# Tuning a nanobody against a single-stranded DNA-binding protein

Target, the single-stranded DNA-binding protein of Mycobacteroides: MPTTLTFIGNLAADPDLRFTPNGTAVAHFTLIDTPRKFDKQTNEFKDGEPIRQRVVVWGDQAENIAETATKGMRLWAIGHLEQRPEFEKDGEKIRPAVELNAEEVGPSLKWATATVTKATRKKAQG

Starting nanobody: QVQLVESGGGPVEAGGSLRLSCAASGRVSGYYDMAWFRQAPGKEREFLSVLDLEYGFTSIADSVKGRFTMSRDPAKITVYLQMNGLKPEDTAVYYCAARLKDGDTSFRRPSTYDDWGQGTQVTVSS

Structure prediction before any mutation:
């Protein structure tokens, strides 16, 4: 059973948009969530350790988020966690990072506004 | 760490085609990007294309979209750049490059690539 996760964070870099050999769009990006923790010694809130989550988005939504989002933008992603198989590098086992395979993504409006333009399907070419 | 050998360059008439190859060896895994760049005399290295070694996902620079296609041999660590409709402006040294994928840096910038081939000259005559 897939593990469902909602992750909200700031975009580490512009989305990495690519296309499969069959022409399907795929976007990868990393979201960073830096929790705030109360520090009793200073009686103030301070940044805790950042949490980084790799996200993958497929299809039209991949193109849409790549067109919409830029480094630093706060986004949310909802989907399920996946992890690629281990492999060896230099004689060591490498366990890949867990990826959030997003069912849906969007900009966070907690501290920002957005103008939304409806995506139009392109006509079939040829 | 990764050795890259380009081949397939040479002189070609305008309108012609060439297929460049880049063979990779050493510590290469599915977490690598392989890319093609070119450099004309007196100019900066220009991003042309990138391919993800695990899945074969690609991105192609707008300046060559429709004329250049990047692919790979799924059984080997070899990538190709098919160049059609060549123009004198395409005259340059073409480089193969490799990097570990990450979501935090742009695949378009030469500085994100750790390993480079020696380059192969493409000369397009009118």
């Amino acid at each position: 059973m897939p593990t469902t996760l909602t992750f909200i964070g700031n975009l580490a870099a512009d989305p990495d948009l690519r296309f499969t050999p069959n022409g399907t769009a795929v976007a990868h990006f990393t979201l960073i969530d830096t929790p705030r923790k109360f520090d009793k010694q200073t009686n103030e809130f301070k940044d805790g350790e950042p949490i980084r989550q790799r996200v993958v988005v497929w299809g039209d939504q991949a193109e849409n988020i790549a067109e919409t989002a830029t480094k630093g933008m706060r986004l949310w992603a909802i989907g399920h966690l996946e992890q690629r198989p281990e492999f060896e590098k230099d004689g060591e086992k490498i366990r890949p990072a867990v990826e959030l395979n997003a069912e849906e993504v969007g900009p966070s409006l907690k501290w920002a506004t957005a103008t939304v333009t409806k995506a139009t399907r392109k006509k079939a070419q040829g | 760490q990764v050795q890259l050998v380009e081949s397939g360059g040479g002189p070609v008439e305008a309108g012609g085609s060439l297929r460049l190859s880049c063979a990779a060896s050493g510590r290469v895994s599915g977490y690598y990007d392989m890319a093609w760049f070119r450099q004309a005399p007196g100019k900066e290295r220009e991003f042309l294309s990138v391919l993800d070694l695990e899945y074969g996902f690609t991105s192609i620079a707008d300046s060559v979209k429709g004329r250049f296609t990047m692919s790979r041999d799924p059984a080997k660590i070899t990538v190709y750049l098919q160049m059609n409709g060549l123009k004198p402006e395409d005259t340059a040294v073409y480089y193969c490059a490799a990097r570990l994928k990450d979501g935090d840096t742009s695949f378009r910038r030469p500085s994100t690539y750790d390993d480079w081939g020696q380059g192969t000259q493409v000369t397009v005559s009118s």

The site spans target strands bearing Asp16, Arg18, Phe19, His28, Arg54 and Trp58, plus the stretch from Arg84 to Gly91. Numbering is sequential along each chain, not by an antibody scheme.

All structures and outcomes here are computed, not measured, with each effect judged by comparing predicted interfaces. Each design mutates the baseline, the best nanobody so far, and is ranked against it.

## F57I/T58S

What happens when two neighbouring CDR2 side chains shrink?

Prediction: The design ranks far worse. In the baseline, binder Phe57 rests against target Arg18, Thr20, Val26 and Trp58, while binder Thr58 hydrogen-bonds to target Phe19, backbone to backbone. The mutant cannot be placed reliably, leaving the cause unclear.

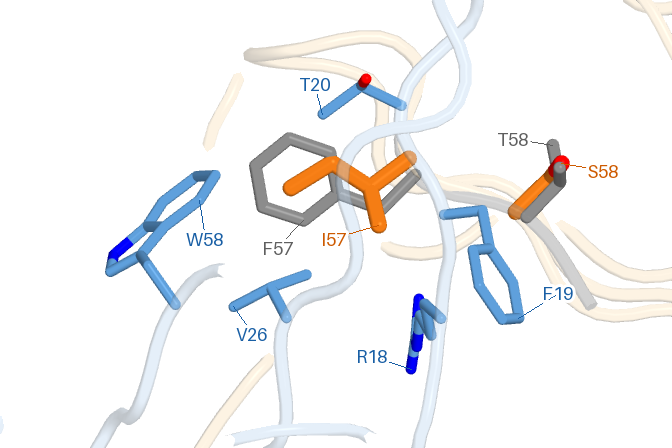
F57I/T58S, with old side chains gray, new ones orange, and target Arg18, Phe19, Thr20, Val26 and Trp58 blue. Here and below, any dashes link polar atoms that lie close in one sampled model; some don't hold up in repeat predictions, and the text doesn't count them.

## R27K/Y55F

How do conservative swaps in CDR1 and CDR2 fare?

Prediction: The ranking is essentially unchanged, and the baseline stays. Binder position 27 loses its salt bridge to target Asp90, and position 55 now only grazes target Arg84, suggesting that neither contact is essential.

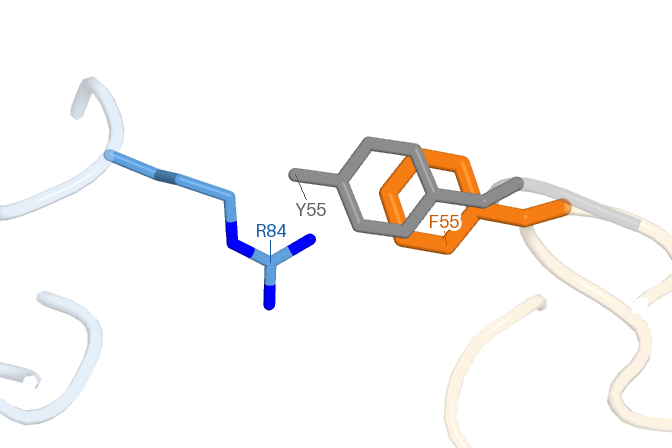
Y55F beside target Arg84.

## D33W/D52Y

What if aromatic rings replace two aspartates?

Prediction: Predicted affinity is much lower. Binder Asp33 in CDR1 forms a salt bridge with target Arg18, which Asp52 in CDR2 brushes. The mutant has no dependable pose, perhaps because of the lost charge or the added bulk.

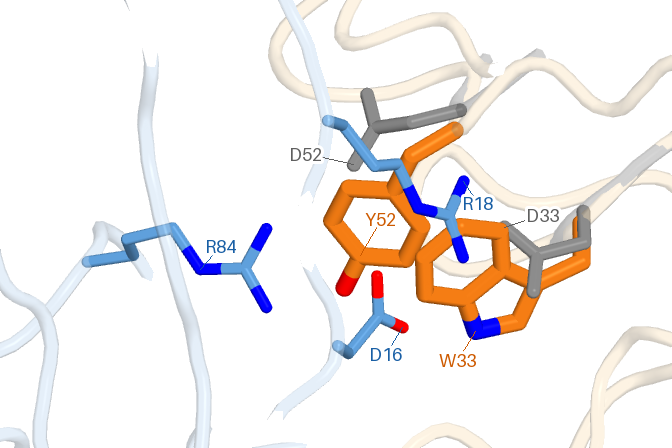
D33W/D52Y laid onto the baseline pose, near target Asp16, Arg18 and Arg84.

## Y31D/S59V

What comes of an acid in CDR1 and a valine in CDR2?

Prediction: This pair ranks far worse. Binder Tyr31 originally leans on target Phe87, and binder Ser59 skims target Leu17 and Arg18. No trustworthy pose emerges afterwards; losing the aromatic contact is one possible reason.

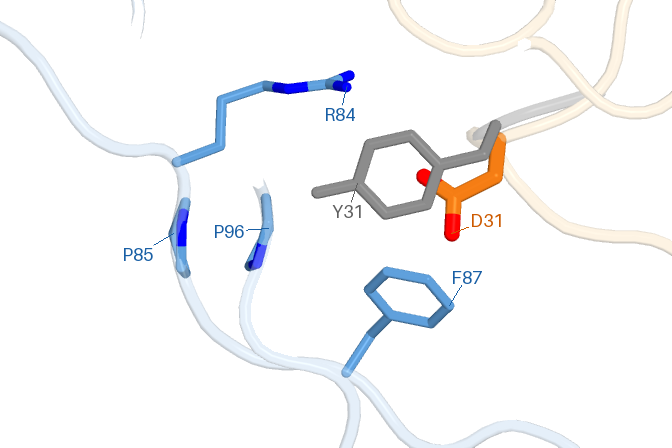
Y31D superimposed on the baseline pose, with target Arg84, Pro85, Phe87 and Pro96.

## D33M/L51I

How does methionine in CDR1 combine with isoleucine in CDR2?

Prediction: The result is a far worse ranking. The mutant's placement is uncertain. Binder Leu51 has only a glancing contact with target Arg18 to lose, so removing Asp33's salt bridge to that arginine seems the likelier cause.

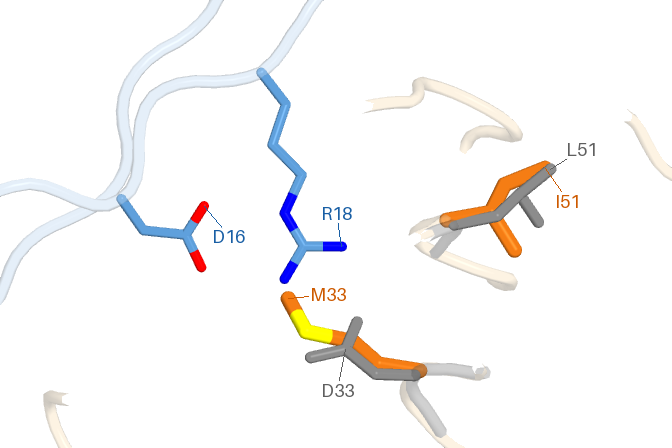
D33M/L51I laid onto the baseline pose, beside target Asp16 and Arg18.

## Y55M/G103W

What if CDR2 takes a methionine and CDR3 a tryptophan?

Prediction: Predicted affinity is higher, making this the baseline. Where binder Gly103 hardly reaches the target, Trp103 lies against target Asp16, His28 and Arg54. Binder Met55 gives up tyrosine's contact with target Arg84. The broad indole plausibly covers open strand surface, though neither mutation is tested alone.

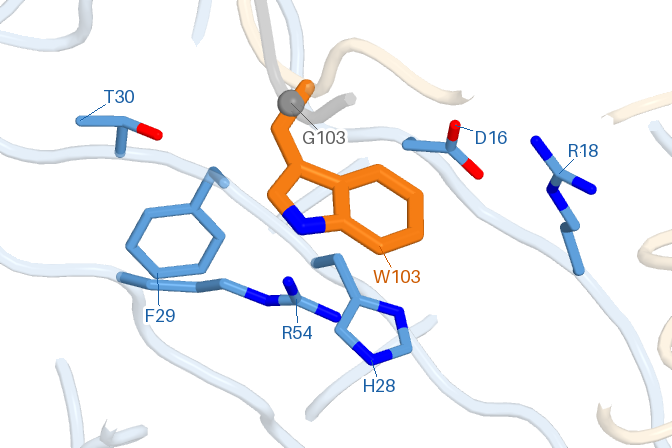
G103W among target Asp16, Arg18, His28 and Arg54.

## T58S/S59Q

What follows from trimming one CDR2 residue and lengthening the next?

Prediction: The design ranks better and becomes the baseline. Binder Ser58 keeps the backbone bond to target Phe19. Binder Gln59 hydrogen-bonds to target Leu17's backbone and presses against Phe19, so its longer reach may help. Binder Phe57 also gains contact with target His28.

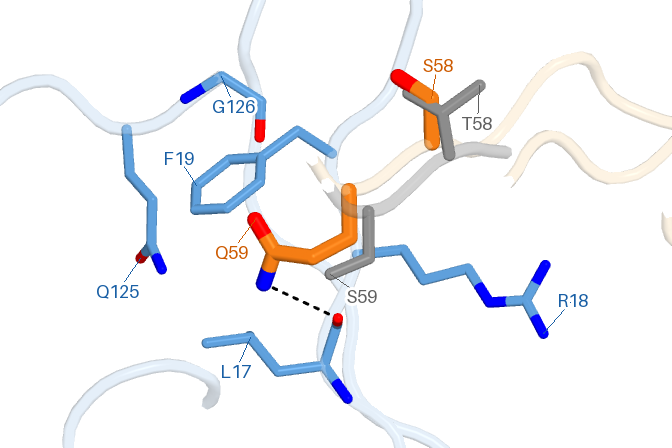
T58S/S59Q alongside target Leu17, Arg18 and Phe19.

## Q59P/K101E

What do a CDR2 proline and a CDR3 charge reversal do?

Prediction: They leave predicted affinity much lower. Binder Glu101 gains a salt bridge to target Arg84, but Pro59, unable to donate a hydrogen bond, loses glutamine's contacts. The pose shifts, and binder Val50 and Phe57 stop packing against target Arg18. These losses probably outweigh the new bridge.

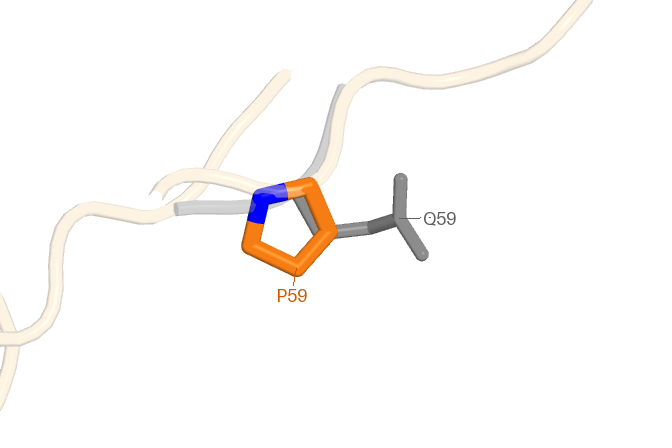
Q59P, with the old binder laid onto the new pose.

## R99N/W103D

What happens when CDR3 becomes more negative?

Prediction: It ranks worse. Binder Asn99 removes a positive charge near target Arg18, and binder Asp103 forms a salt bridge with target Arg54. However, tryptophan's contacts with target Asp16 and His28 disappear, and the pose moves, bringing other like charges together. Broad coverage may matter more here than charge pairing.

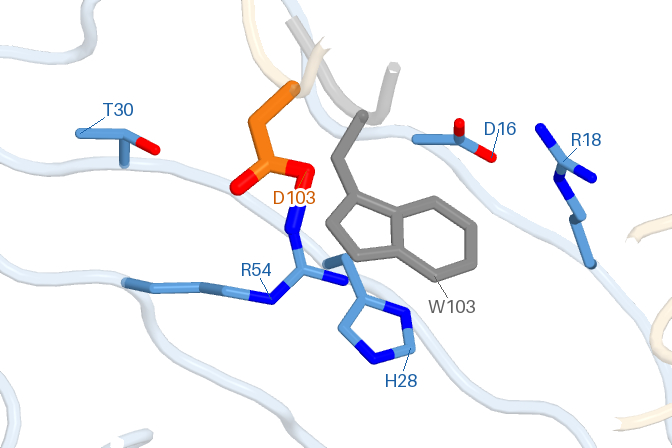
W103D facing target Asp16, His28 and Arg54.

## Y31F/S58N

What if CDR1 sheds a hydroxyl while CDR2 gains an amide?

Prediction: Expected affinity is far lower. Binder Phe31 contacts target Phe87 and Arg84, while binder Asn58 keeps its backbone bond to target Phe19 and adds another hydrogen bond there. These contacts do not explain the drop.

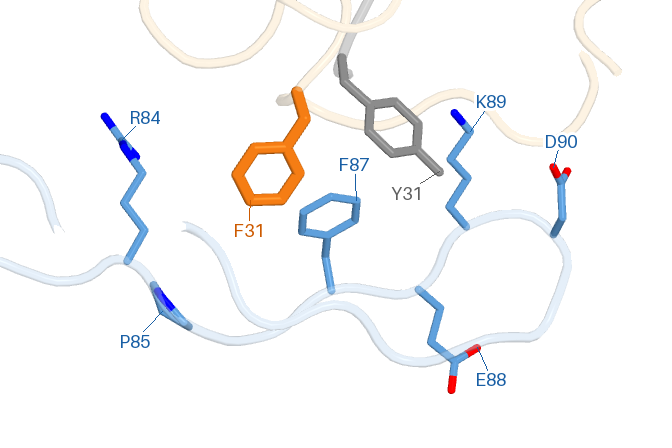
Y31F near target Arg84, Phe87 and Lys89.

## D104Y/F107I

How does CDR3 respond to gaining one ring and losing another?

Prediction: The design ranks much worse. Binder Tyr104 rests on target Thr30 without aspartate's hydrogen bond. Binder Ile107 retains target Asp16 but loses Arg18, whose flat, charged group may prefer an aromatic partner. Either loss could contribute.

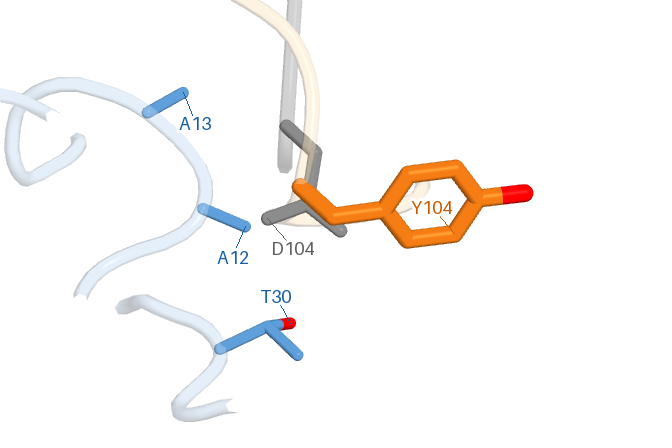
D104Y beside target Ala12, Ala13 and Thr30.

## G30L/S58I/Q59S/K101V

What about an aliphatic residue in each CDR, with serine back at 59?

Prediction: Modelled affinity is lower. Binder Leu30 and Val101 make no lasting target contact, and Ile58 preserves the backbone bond. Binder Ser59 lacks glutamine's hold on target Leu17 and Phe19, a plausible source of the decline.

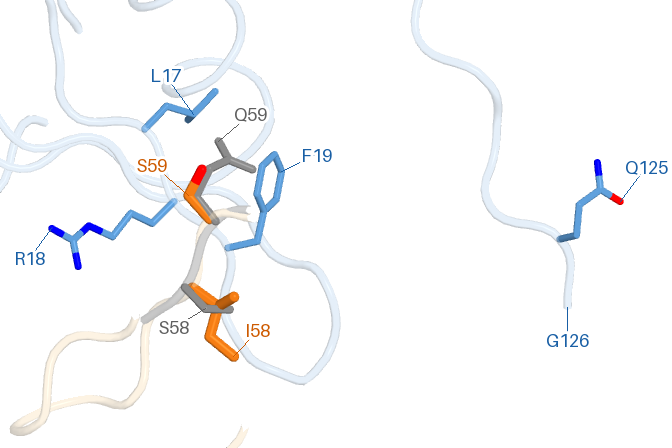
S58I/Q59S next to target Leu17, Arg18 and Phe19.

## Y31F/G56S/W103F/F107I

What if three aromatic positions change along with a CDR2 glycine?

Prediction: This combination ranks far worse. Binder Phe31 and Phe103 keep their main partners, and Ser56 stays peripheral. Binder Ile107 again loses target Arg18, and the pose shifts, breaking binder Arg27's bridge to target Asp90. Y31F and F107I both recur from poorly ranked designs, but neither is isolated.

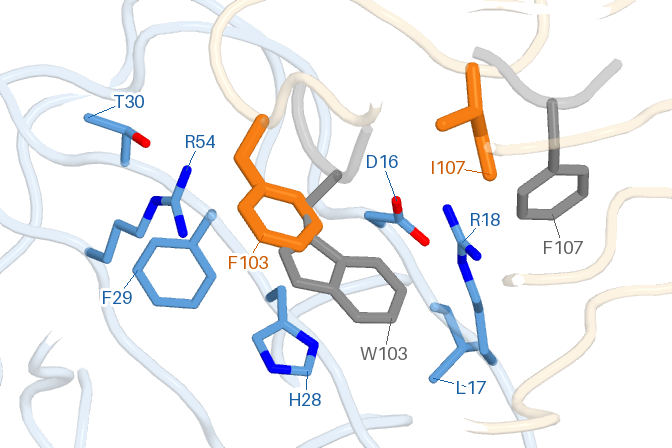
W103F/F107I with target Asp16, Arg18, His28, Phe29 and Arg54.

## F57I/L100E/K101T/T112N

How does isoleucine in CDR2 fare with three polar replacements in CDR3?

Prediction: Predicted affinity is higher, and all four mutations join the baseline. Binder Glu100 forms a salt bridge with target Lys89, which leucine only brushes. Binder Ile57 contacts target Arg18, Phe19, Thr20 and Val26, leaving target His28 and Trp58 to binder Met55. Target Arg84 trades its bridge with binder Glu54 for a hydrogen bond with binder Tyr31. Binder Thr101 and Asn112 make little or no contact.

The new charge pair may help, but credit belongs to the set. F57I and T58S, so costly in the starting nanobody, now coexist, suggesting that their effect depends on their surroundings.

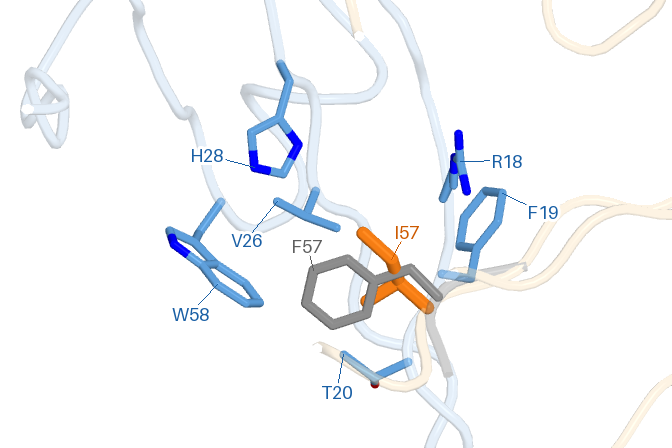
F57I amid target Arg18, Phe19, Thr20, Val26, His28 and Trp58.

## E54D/I57D

What do two aspartates do in CDR2?

Prediction: The design ranks worse. Binder position 54 has no stable contact either way. Binder Asp57 no longer packs against target Phe19, binder Met55 leaves target His28 and Trp58, and binder Tyr31 loses its hydrogen bond. A carboxylate probably suits this partly nonpolar patch poorly.

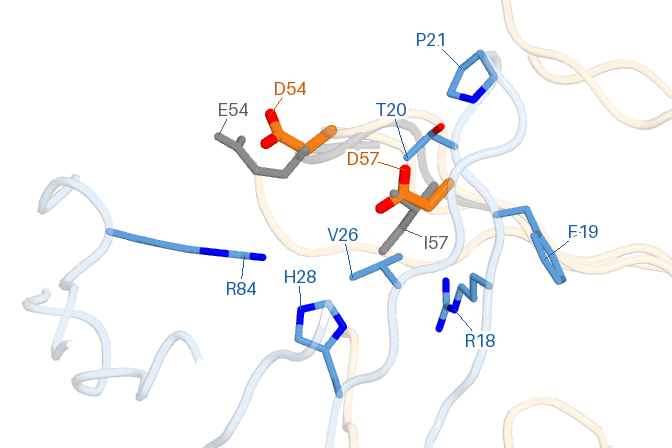
E54D/I57D near target Arg18, Phe19, Val26 and Arg84.

## What does this target want from a binder?

The best design carries Y55M/F57I/T58S/S59Q/L100E/K101T/G103W/T112N. It ranks far better than the start, with a confidently predicted interface.

Its sequence: QVQLVESGGGPVEAGGSLRLSCAASGRVSGYYDMAWFRQAPGKEREFLSVLDLEMGISQIADSVKGRFTMSRDPAKITVYLQMNGLKPEDTAVYYCAARETDWDTSFRRPSNYDDWGQGTQVTVSS

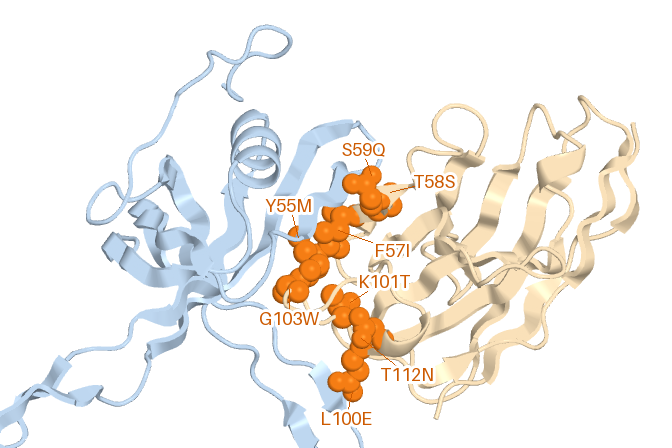
The final complex, with the target pale blue, the binder pale orange and mutated side chains as orange spheres.

The predictions favor surrounding target Arg18 with an acid at binder position 33 and hydrophobic side chains at 50, 57, 103 and 107, notably tryptophan at 103 and phenylalanine at 107. In CDR2, they favor serine at 58 pairing its backbone with target Phe19, glutamine at 59 reaching target Leu17, and methionine at 55 against target His28 and Trp58. Binder Tyr31, Glu100 and Asp104 supply polar partners for target Arg84, Lys89 and Thr30, respectively.

Because mutations come in groups, individual preferences remain inferences. Designs rank worse when they replace binder Tyr31, Asp33, Gln59, Trp103, Asp104 or Phe107, or put an acid at 57. The predictions also argue against gaining a salt bridge at the expense of packing across the target's strands.